A phenylalanine stands at the heart of this site, on a strand of the target, and much of the starting binder gathers around it. The target is a DUF6916 family protein from an uncultured Litoreibacter species. The binder is a 74-residue minibinder whose second and third helices do most of the touching.

Target sequence: MFDFEPDHFEQIIGQQVLVSDGQNQLTLIVEDVKIRDKGPATSSLGAPATPSGFRQSFSVGLRGPVDPILPDRVCQMELPRFGVHELFISPYSADDAGTYYEIVFA
Starting binder: SSEFIERLYREAERMVEKFDGEEEEELLDALVRLFFEYVDQVEDEEERREAKREGRAIVNEFALRLEEIREALQ

This is the structural model for those sequences.
Amino acid sequence: MFDFEPDHFEQIIGQQVLVSDGQNQLTLIVEDVKIRDKGPATSSLGAPATPSGFRQSFSVGLRGPVDPILPDRVCQMELPRFGVHELFISPYSADDAGTYYEIVFA
Amino acid sequence: SSEFIERLYREAERMVEKFDGEEEEELLDALVRLFFEYVDQVEDEEERREAKREGRAIVNEFALRLEEIREALQ
Repeated sequence: MFDFEPDHFEQIIGQQVLVSDGQNQLTLIVEDVKIRDKGPATSSLGAPATPSGFRQSFSVGLRGPVDPILPDRVCQMELPRFGVHELFISPYSADDAGTYYEIVFA
Repeated sequence: SSEFIERLYREAERMVEKFDGEEEEELLDALVRLFFEYVDQVEDEEERREAKREGRAIVNEFALRLEEIREALQ
């Protein structure tokens, strides 16, 4: 597995990503990377800690056209410099300038 | 993490344990359906929003794990 970190996506801010969900193919623009404070990150219920407690959590924001809208789905994404990967992309907002998506890494 | 997130993680682990390189798309679709099912059970809007974020991370992690396993079987 490619070990994604925030700086990988920071290197491609402003660049294009090709995304396919099998029916739609869109170009999205990488807009930002947001680091999340994971806190103590261990499971309080005794379940195994997720890898989110292993690495700093972050999310990648992307902007696409107003339509079509990609649904919450694992999509094939061609990333500049980093190749093609299956990533879970989710729409979270929209305005008259576009539809906005995020990918969340633990 | 919330009880819903831990259930999602356990189900995802079971799917990965069964994965033999076949029907990857079907497994991913099932995982996404479980994610929505679990998140929809959270009544509080603030708690649901955080559960969504945590669940999205889990789904994304397991998509990458299935990709890694598939490539290793080739």

That phenylalanine is the target's F88. The binder's V32, F35, R56, V59 and N60 all lie against it, and N60's side chain also hydrogen-bonds to the backbone of F88 and V104. Around this greasy center the target shows charge: R36, D72, R73, E86 and E102. Every structure and every binding effect described here was computed, not measured, so whether any of these designs binds is unknown. Each variant below starts from the best design so far.

Variant 1: L64Y and E68M

Problem: On helix 3, the binder's L64 rests against the target's F4 and L87, and E68 sits against M1. What happens when L64Y adds a ring with a polar tip and E68M swaps charge for grease?

Solution: Predicted binding is much weaker, so the starting design remains the best so far. Y64 now lies against M1 and F2 and hydrogen-bonds to the backbone of F2, while M68 stays on M1. The likely cost is the lost hydrophobic contact with F4 and L87, though the two replacements came together and can't be separated.

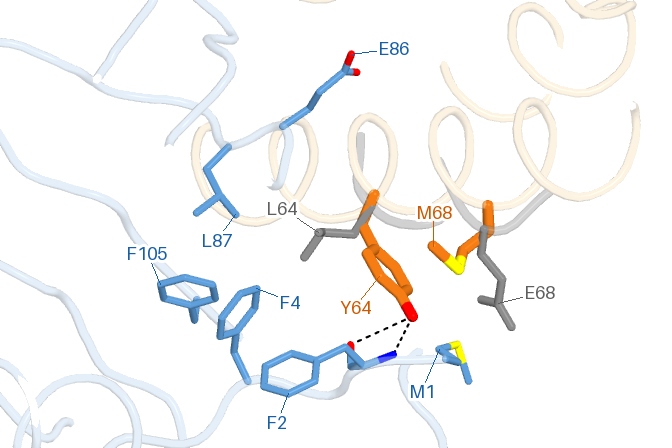
Close-up of L64Y and E68M beside the target's M1, F2, F4 and L87, with old side chains gray, new ones orange and the target's residues blue. The close-ups each come from a single predicted structure, whose polar contacts are dashed; the description keeps to bonds found in a majority of the models.

Variant 2: F36R and E71K

Problem: F36, on helix 2, places a greasy ring against the target's acidic D72. E71, on helix 3, has no lasting contact. Do two positive charges, F36R and E71K, suit these spots?

Solution: Predicted binding is stronger, and both replacements carry forward. The binder's R36 hydrogen-bonds to the backbone of D72, and K71 comes only faintly near V84. Elsewhere, the binder's R70 gains a salt bridge with E86 while R56 loses its own with D72. A positive side chain probably suits the acidic D72 better than a phenyl ring does, but the pair shares the credit.

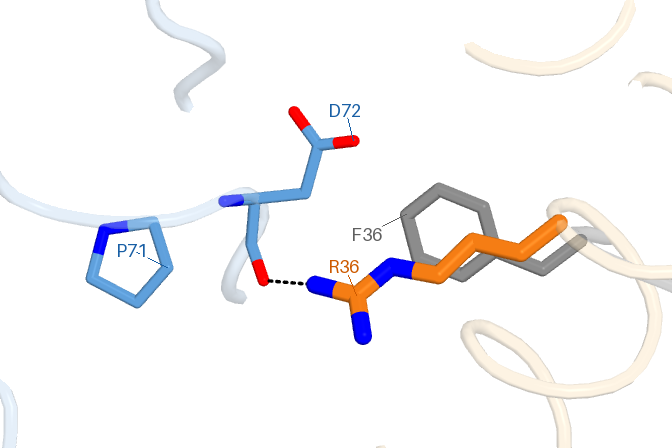
Close-up of F36R beside the target's P71 and D72.

Variant 3: E50L and K71A

Problem: Both positions are on helix 3. E50 makes no lasting contact with the target, and K71 only grazes V84. Does it matter if E50L and K71A remove both charges?

Solution: Predicted binding hardly moves, and the best design so far keeps E50 and K71. Neither L50 nor A71 finds a lasting contact. The simplest reading is that side chains with so little contact had little to lose, although two small opposing effects could also cancel.

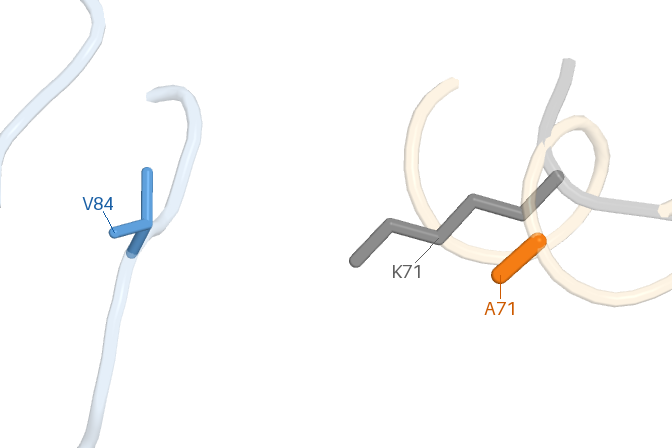
Close-up of K71A beside the target's V84.

Variant 4: Y9L and L28M

Problem: Y9, on helix 1, has no lasting contact here, while L28, on helix 2, lies against the target's V74. Can Y9L and L28M exchange these side chains for other hydrophobic ones?

Solution: The prediction is about level, so neither replacement is kept. L9 still reaches nothing lasting, and M28 holds the same contact with V74. That fits simple chemistry: methionine, like leucine, is hydrophobic and can serve a greasy neighbor.

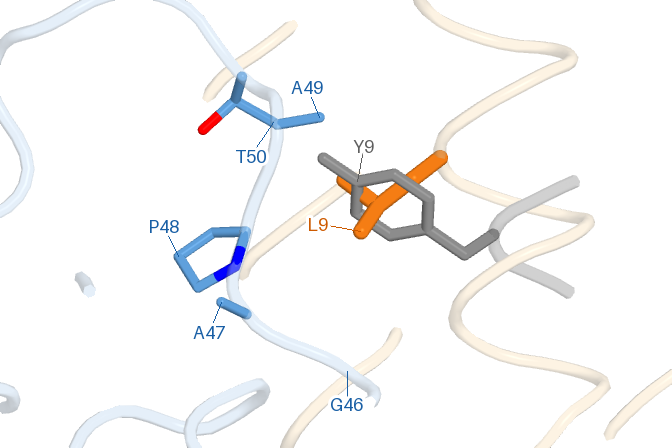
Close-up of Y9L beside the target's G46, A47, P48, A49 and T50.

Variant 5: V32L

Problem: V32, on helix 2, sits against the target's F88. Would the slightly larger leucine of V32L cover more of that ring?

Solution: Predicted binding is weaker, and V32 stays. L32 keeps its contact with F88 and adds one with R73, so the contacts alone don't explain the loss. The extra bulk may simply fit poorly in this spot.

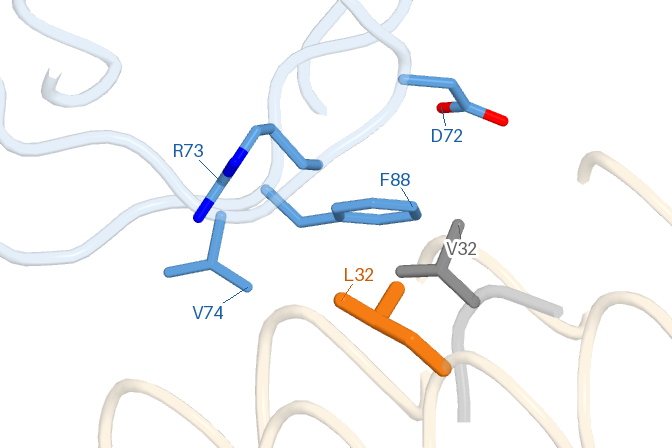
Close-up of V32L beside the target's D72, R73, V74 and F88.

Variant 6: E61A and L64W

Problem: E61, on helix 3, has no lasting contact with the target. L64 still lies against F4 and L87. How does the site take E61A together with L64W, which brings in a much larger aromatic?

Solution: Predicted binding is much weaker, and the best design so far is unchanged. W64 moves to M1 and hydrogen-bonds to the backbone of F2, leaving F4 and L87. The binder's E67 also loses its hydrogen bond to H85 and ends up near the like-charged E86. Tryptophan is probably too large to keep leucine's contacts, but E61A came along with it.

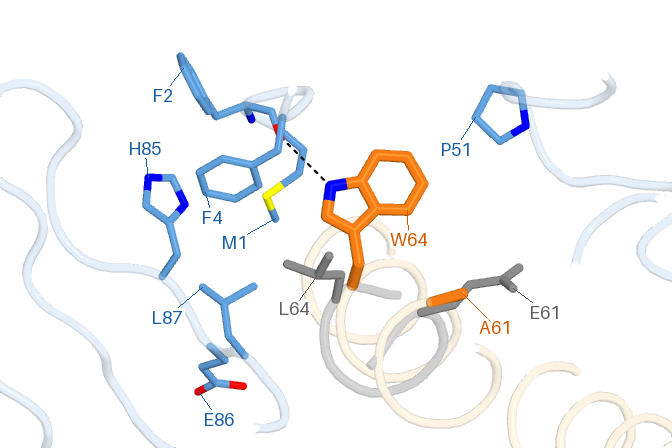
Close-up of L64W and E61A beside the target's M1, F2, F4, H85 and L87.

Variant 7: R53Y

Problem: R53, on helix 3, points its positive charge toward the target's own arginine, R36. What does the neutral ring of R53Y do there?

Solution: Predicted binding is stronger, and R53Y joins the best design so far. Y53 lies against the target's R36, S57 and V104 and hydrogen-bonds to S57, while the binder's E50 gains a salt bridge with the target's R36. The binder's R36 loses its hydrogen bond to the backbone of D72. Relief from two like charges is a likely reason for the gain.

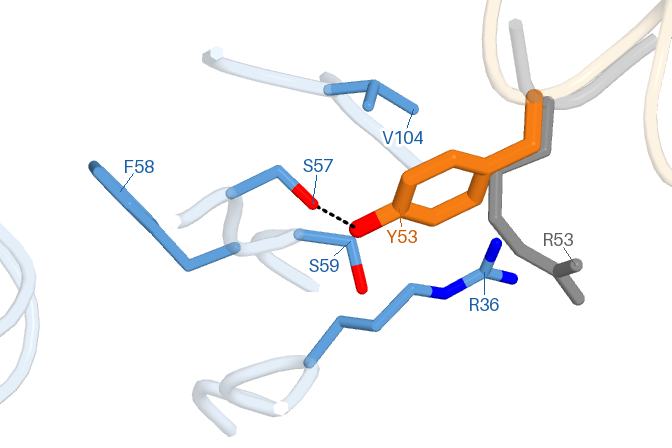
Close-up of R53Y beside the target's R36, S57, F58, S59 and V104.

Variant 8: A51V and K52W

Problem: A51 and K52, on helix 3, have no lasting contact with the target. Can the larger side chains of A51V and K52W find one?

Solution: Predicted binding is practically the same, and both replacements are dropped. V51 touches nothing lasting, and W52 only skims D72 and S90. Elsewhere, D29 gains a salt bridge with R73 and A57 reaches F105 and A106, but R70 loses its salt bridge with E86, and R56 and E67 each lose a contact. These gains and losses may offset one another.

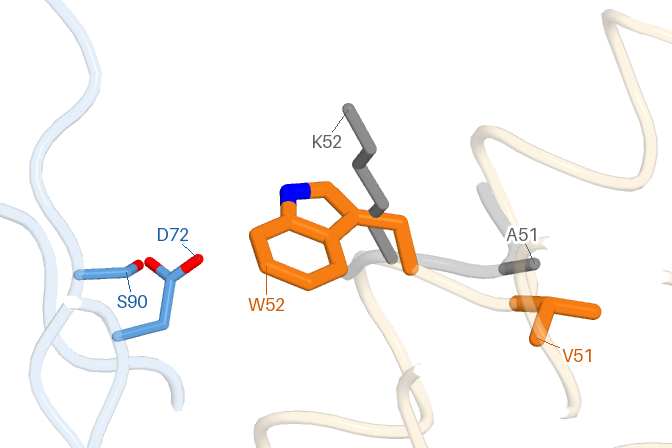
Close-up of K52W and A51V beside the target's D72 and S90.

Variant 9: F35I and A63D

Problem: F35, on helix 2, lies against the target's F88, and the small A63, on helix 3, sits on V74. Does the site accept a smaller greasy side chain and a new negative charge, F35I and A63D?

Solution: Predicted binding is much weaker, and the best design so far stands. I35 loses F88 altogether. D63 keeps V74 but comes close to the like-charged E86, and E67 loses its contacts with H85 and the backbone of E86. Lost ring contact and charge repulsion are both plausible causes, and this pair can't tell them apart.

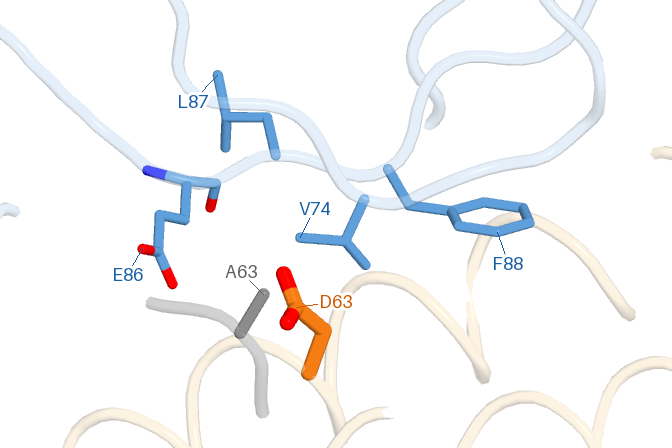
Close-up of A63D beside the target's V74, E86, L87 and F88.

Variant 10: A63L

Problem: A63 touches the target's V74 with a very small side chain. Does A63L gain by adding greasy surface at the same spot?

Solution: Predicted binding is weaker, so A63 stays. L63 reaches V74, L87 and F88, yet E67 loses its hydrogen bond to the backbone of E86. The added size probably disturbs its surroundings more than the new contacts repay.

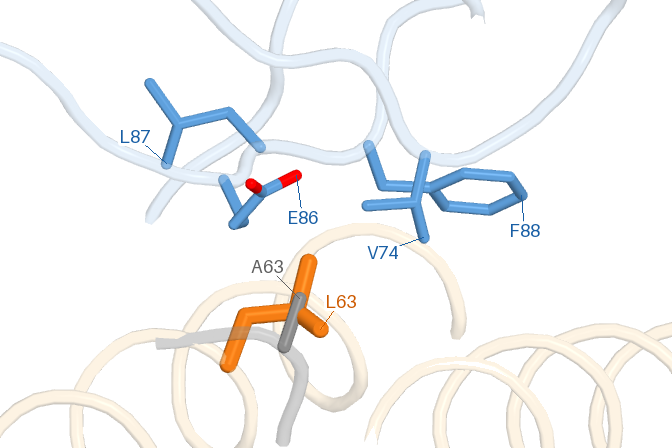
Close-up of A63L beside the target's V74, E86, L87 and F88.

Variant 11: L28Q and R56K

Problem: L28 lies against V74. R56, on helix 3, touches F88, S90 and V104, hydrogen-bonds to S90 and forms a salt bridge with E102. What do L28Q, which adds polarity, and R56K, which keeps the charge, change?

Solution: Predicted binding is stronger, and both replacements carry forward. Q28 keeps V74 and gains a hydrogen bond to E86. K56 holds its salt bridge and its three neighbors but gives up the hydrogen bond to S90. D29 gains a salt bridge with R73, while R70 loses its own with E86. Q28's new polar contact may help, though the pair shares the credit.

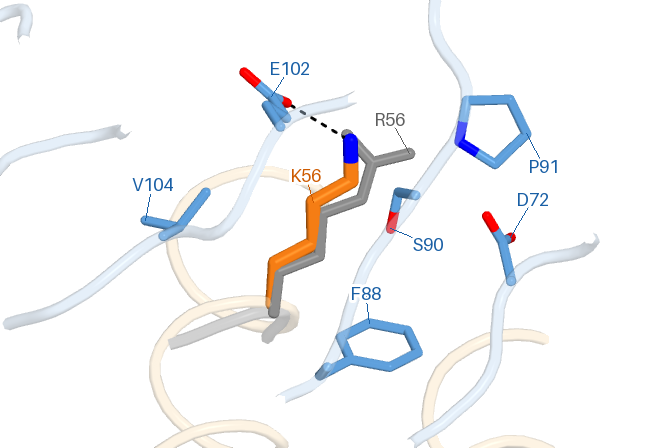
Close-up of R56K beside the target's D72, F88, S90, E102 and V104.

Variant 12: K56W and N60M

Problem: K56 now holds the salt bridge with E102 and lies against F88, S90 and V104. N60 hydrogen-bonds to the backbone of F88 and V104. Can the greasier K56W and N60M replace them?

Solution: Predicted binding is much weaker, and the best design so far is kept. The model no longer places the binder reliably, so there are no new contacts to read. Neither new side chain can form a salt bridge, and methionine is a poor stand-in for asparagine's hydrogen bonds, which may be why.

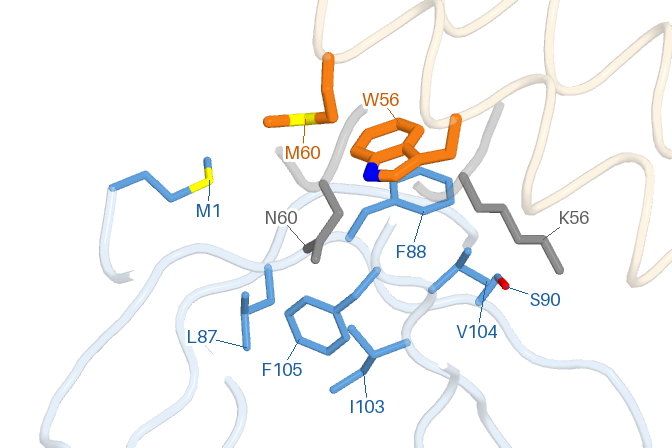
Close-up of K56W and N60M beside the target's F88, S90, I103 and V104.

Variant 13: L64M

Problem: L64 sits against F4 and L87. How does L64M, a flexible side chain of similar size, compare?

Solution: Predicted binding is much as before, and L64 stays. M64 keeps both contacts and adds F105. Similar size and greasiness probably explain the near tie.

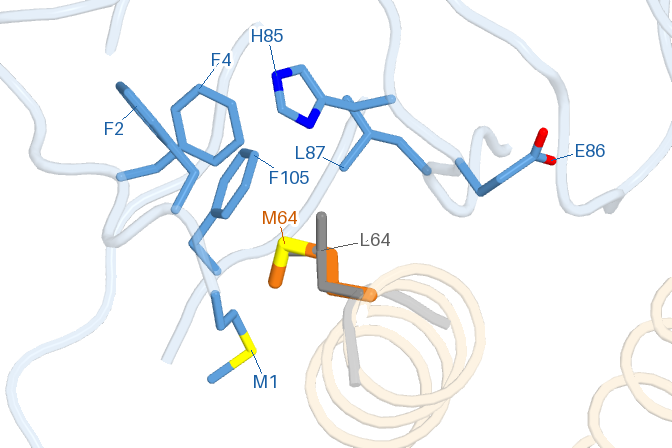
Close-up of L64M beside the target's F2, F4, L87 and F105.

Variant 14: Y53D and E68D

Problem: Y53 lies against the target's R36 and V104, and E68 hydrogen-bonds to the backbone of M1. Is a negative charge in Y53D, with the shorter acid of E68D, a fair exchange?

Solution: The prediction shows no real change, and neither replacement is kept. D53 forms a salt bridge with the target's R36 but sits near the like-charged E102, and E50 loses its salt bridge with that same R36. D68 still touches M1, without the hydrogen bond. The attraction and the repulsion around D53 may roughly cancel.

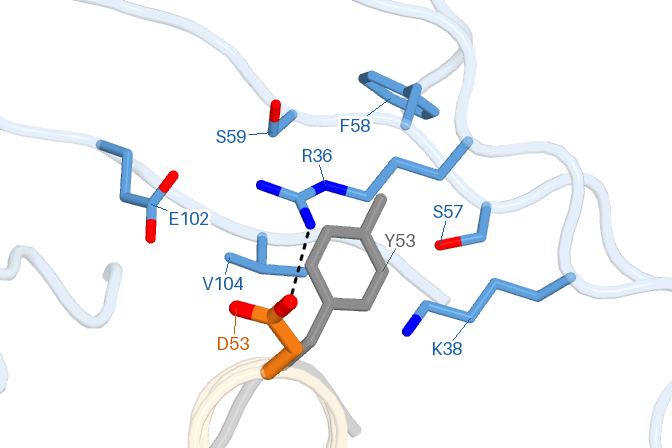
Close-up of Y53D beside the target's R36, S57, E102 and V104.

Variant 15: S1A and R65Y

Problem: S1, in the loop at the binder's start, has no lasting contact, and R65, on helix 3, just brushes P51. Do S1A and R65Y bring anything new?

Solution: Predicted binding is nearly identical, and the best design so far is unchanged. A1 and Y65 make no lasting contact. The binder shifts somewhat on the target, and A63 now touches E86. Both positions seem to lie too far out to matter much.

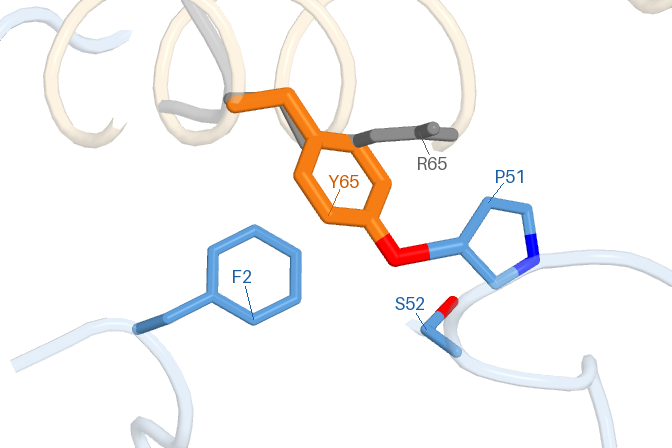
Close-up of R65Y beside the target's F2, P51 and S52.

Variant 16: V32Q and N60M

Problem: V32 lies against D72 and F88, and N60 hydrogen-bonds to the backbone of F88 and V104. What follows when V32Q makes one position polar and N60M makes the other greasy?

Solution: Predicted binding is much weaker, and neither replacement is kept. Again the model gives no reliable placement, so the new contacts are unknown. Each replacement puts the opposite polarity where the old side chain seemed to fit, but their effects can't be separated.

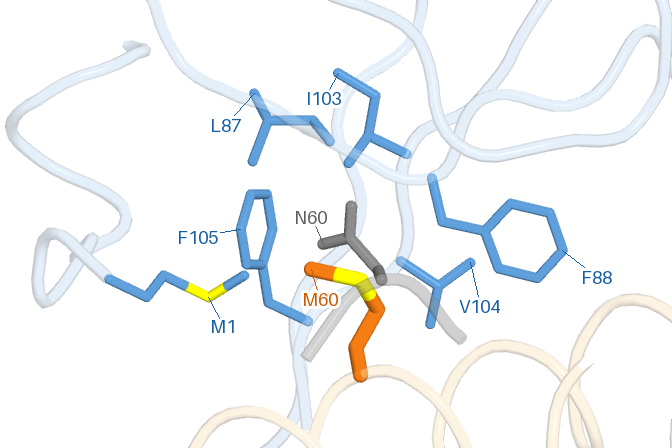
Close-up of N60M beside the target's F88, I103, V104 and F105.

The design that comes out on top

The overall best is the design from variant 11, which carries L28Q, F36R, R53Y, R56K and E71K. Its predicted binding is much stronger than the starting design's.

Final binder: SSEFIERLYREAERMVEKFDGEEEEELQDALVRLFREYVDQVEDEEERREAKYEGKAIVNEFALRLEEIRKALQ

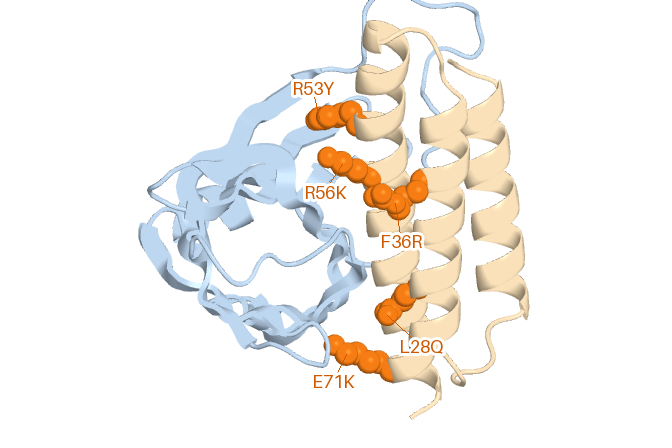
The whole final complex, with the target pale blue, the binder pale orange and the side chains that differ from the start shown as orange spheres.

What this target wants from a binder

The predictions favor a greasy center with matched charges around it. Near F88, position 32 wants a compact hydrophobic side chain: leucine is predicted weaker, and glutamine fails in a pair. F35 also covers F88, and losing it coincides with a large drop, though A63D came with it. N60 looks valuable for its hydrogen bonds to the backbone of F88 and V104; both variants with N60M do badly, but each has a partner.

Position 64 wants a flexible, medium-sized hydrophobic such as leucine or methionine against F4 and L87; the larger aromatics do badly there, always in pairs. Position 63 wants to stay small, since leucine alone weakens the prediction.

Around that center, charge should answer charge. An arginine at position 36 suits D72, a lysine at position 56 pairs with E102, and E25 and D29 pair with R73. Glutamine at position 28 can touch V74 and reach E86. Opposite the target's R36, position 53 is better as tyrosine than as arginine, and aspartate appears to do about as well, though it was tried only alongside E68D. Avoid like charges facing each other, extra bulk near V74, and effort spent on positions such as 51, 52 and 65, where new side chains find little to hold.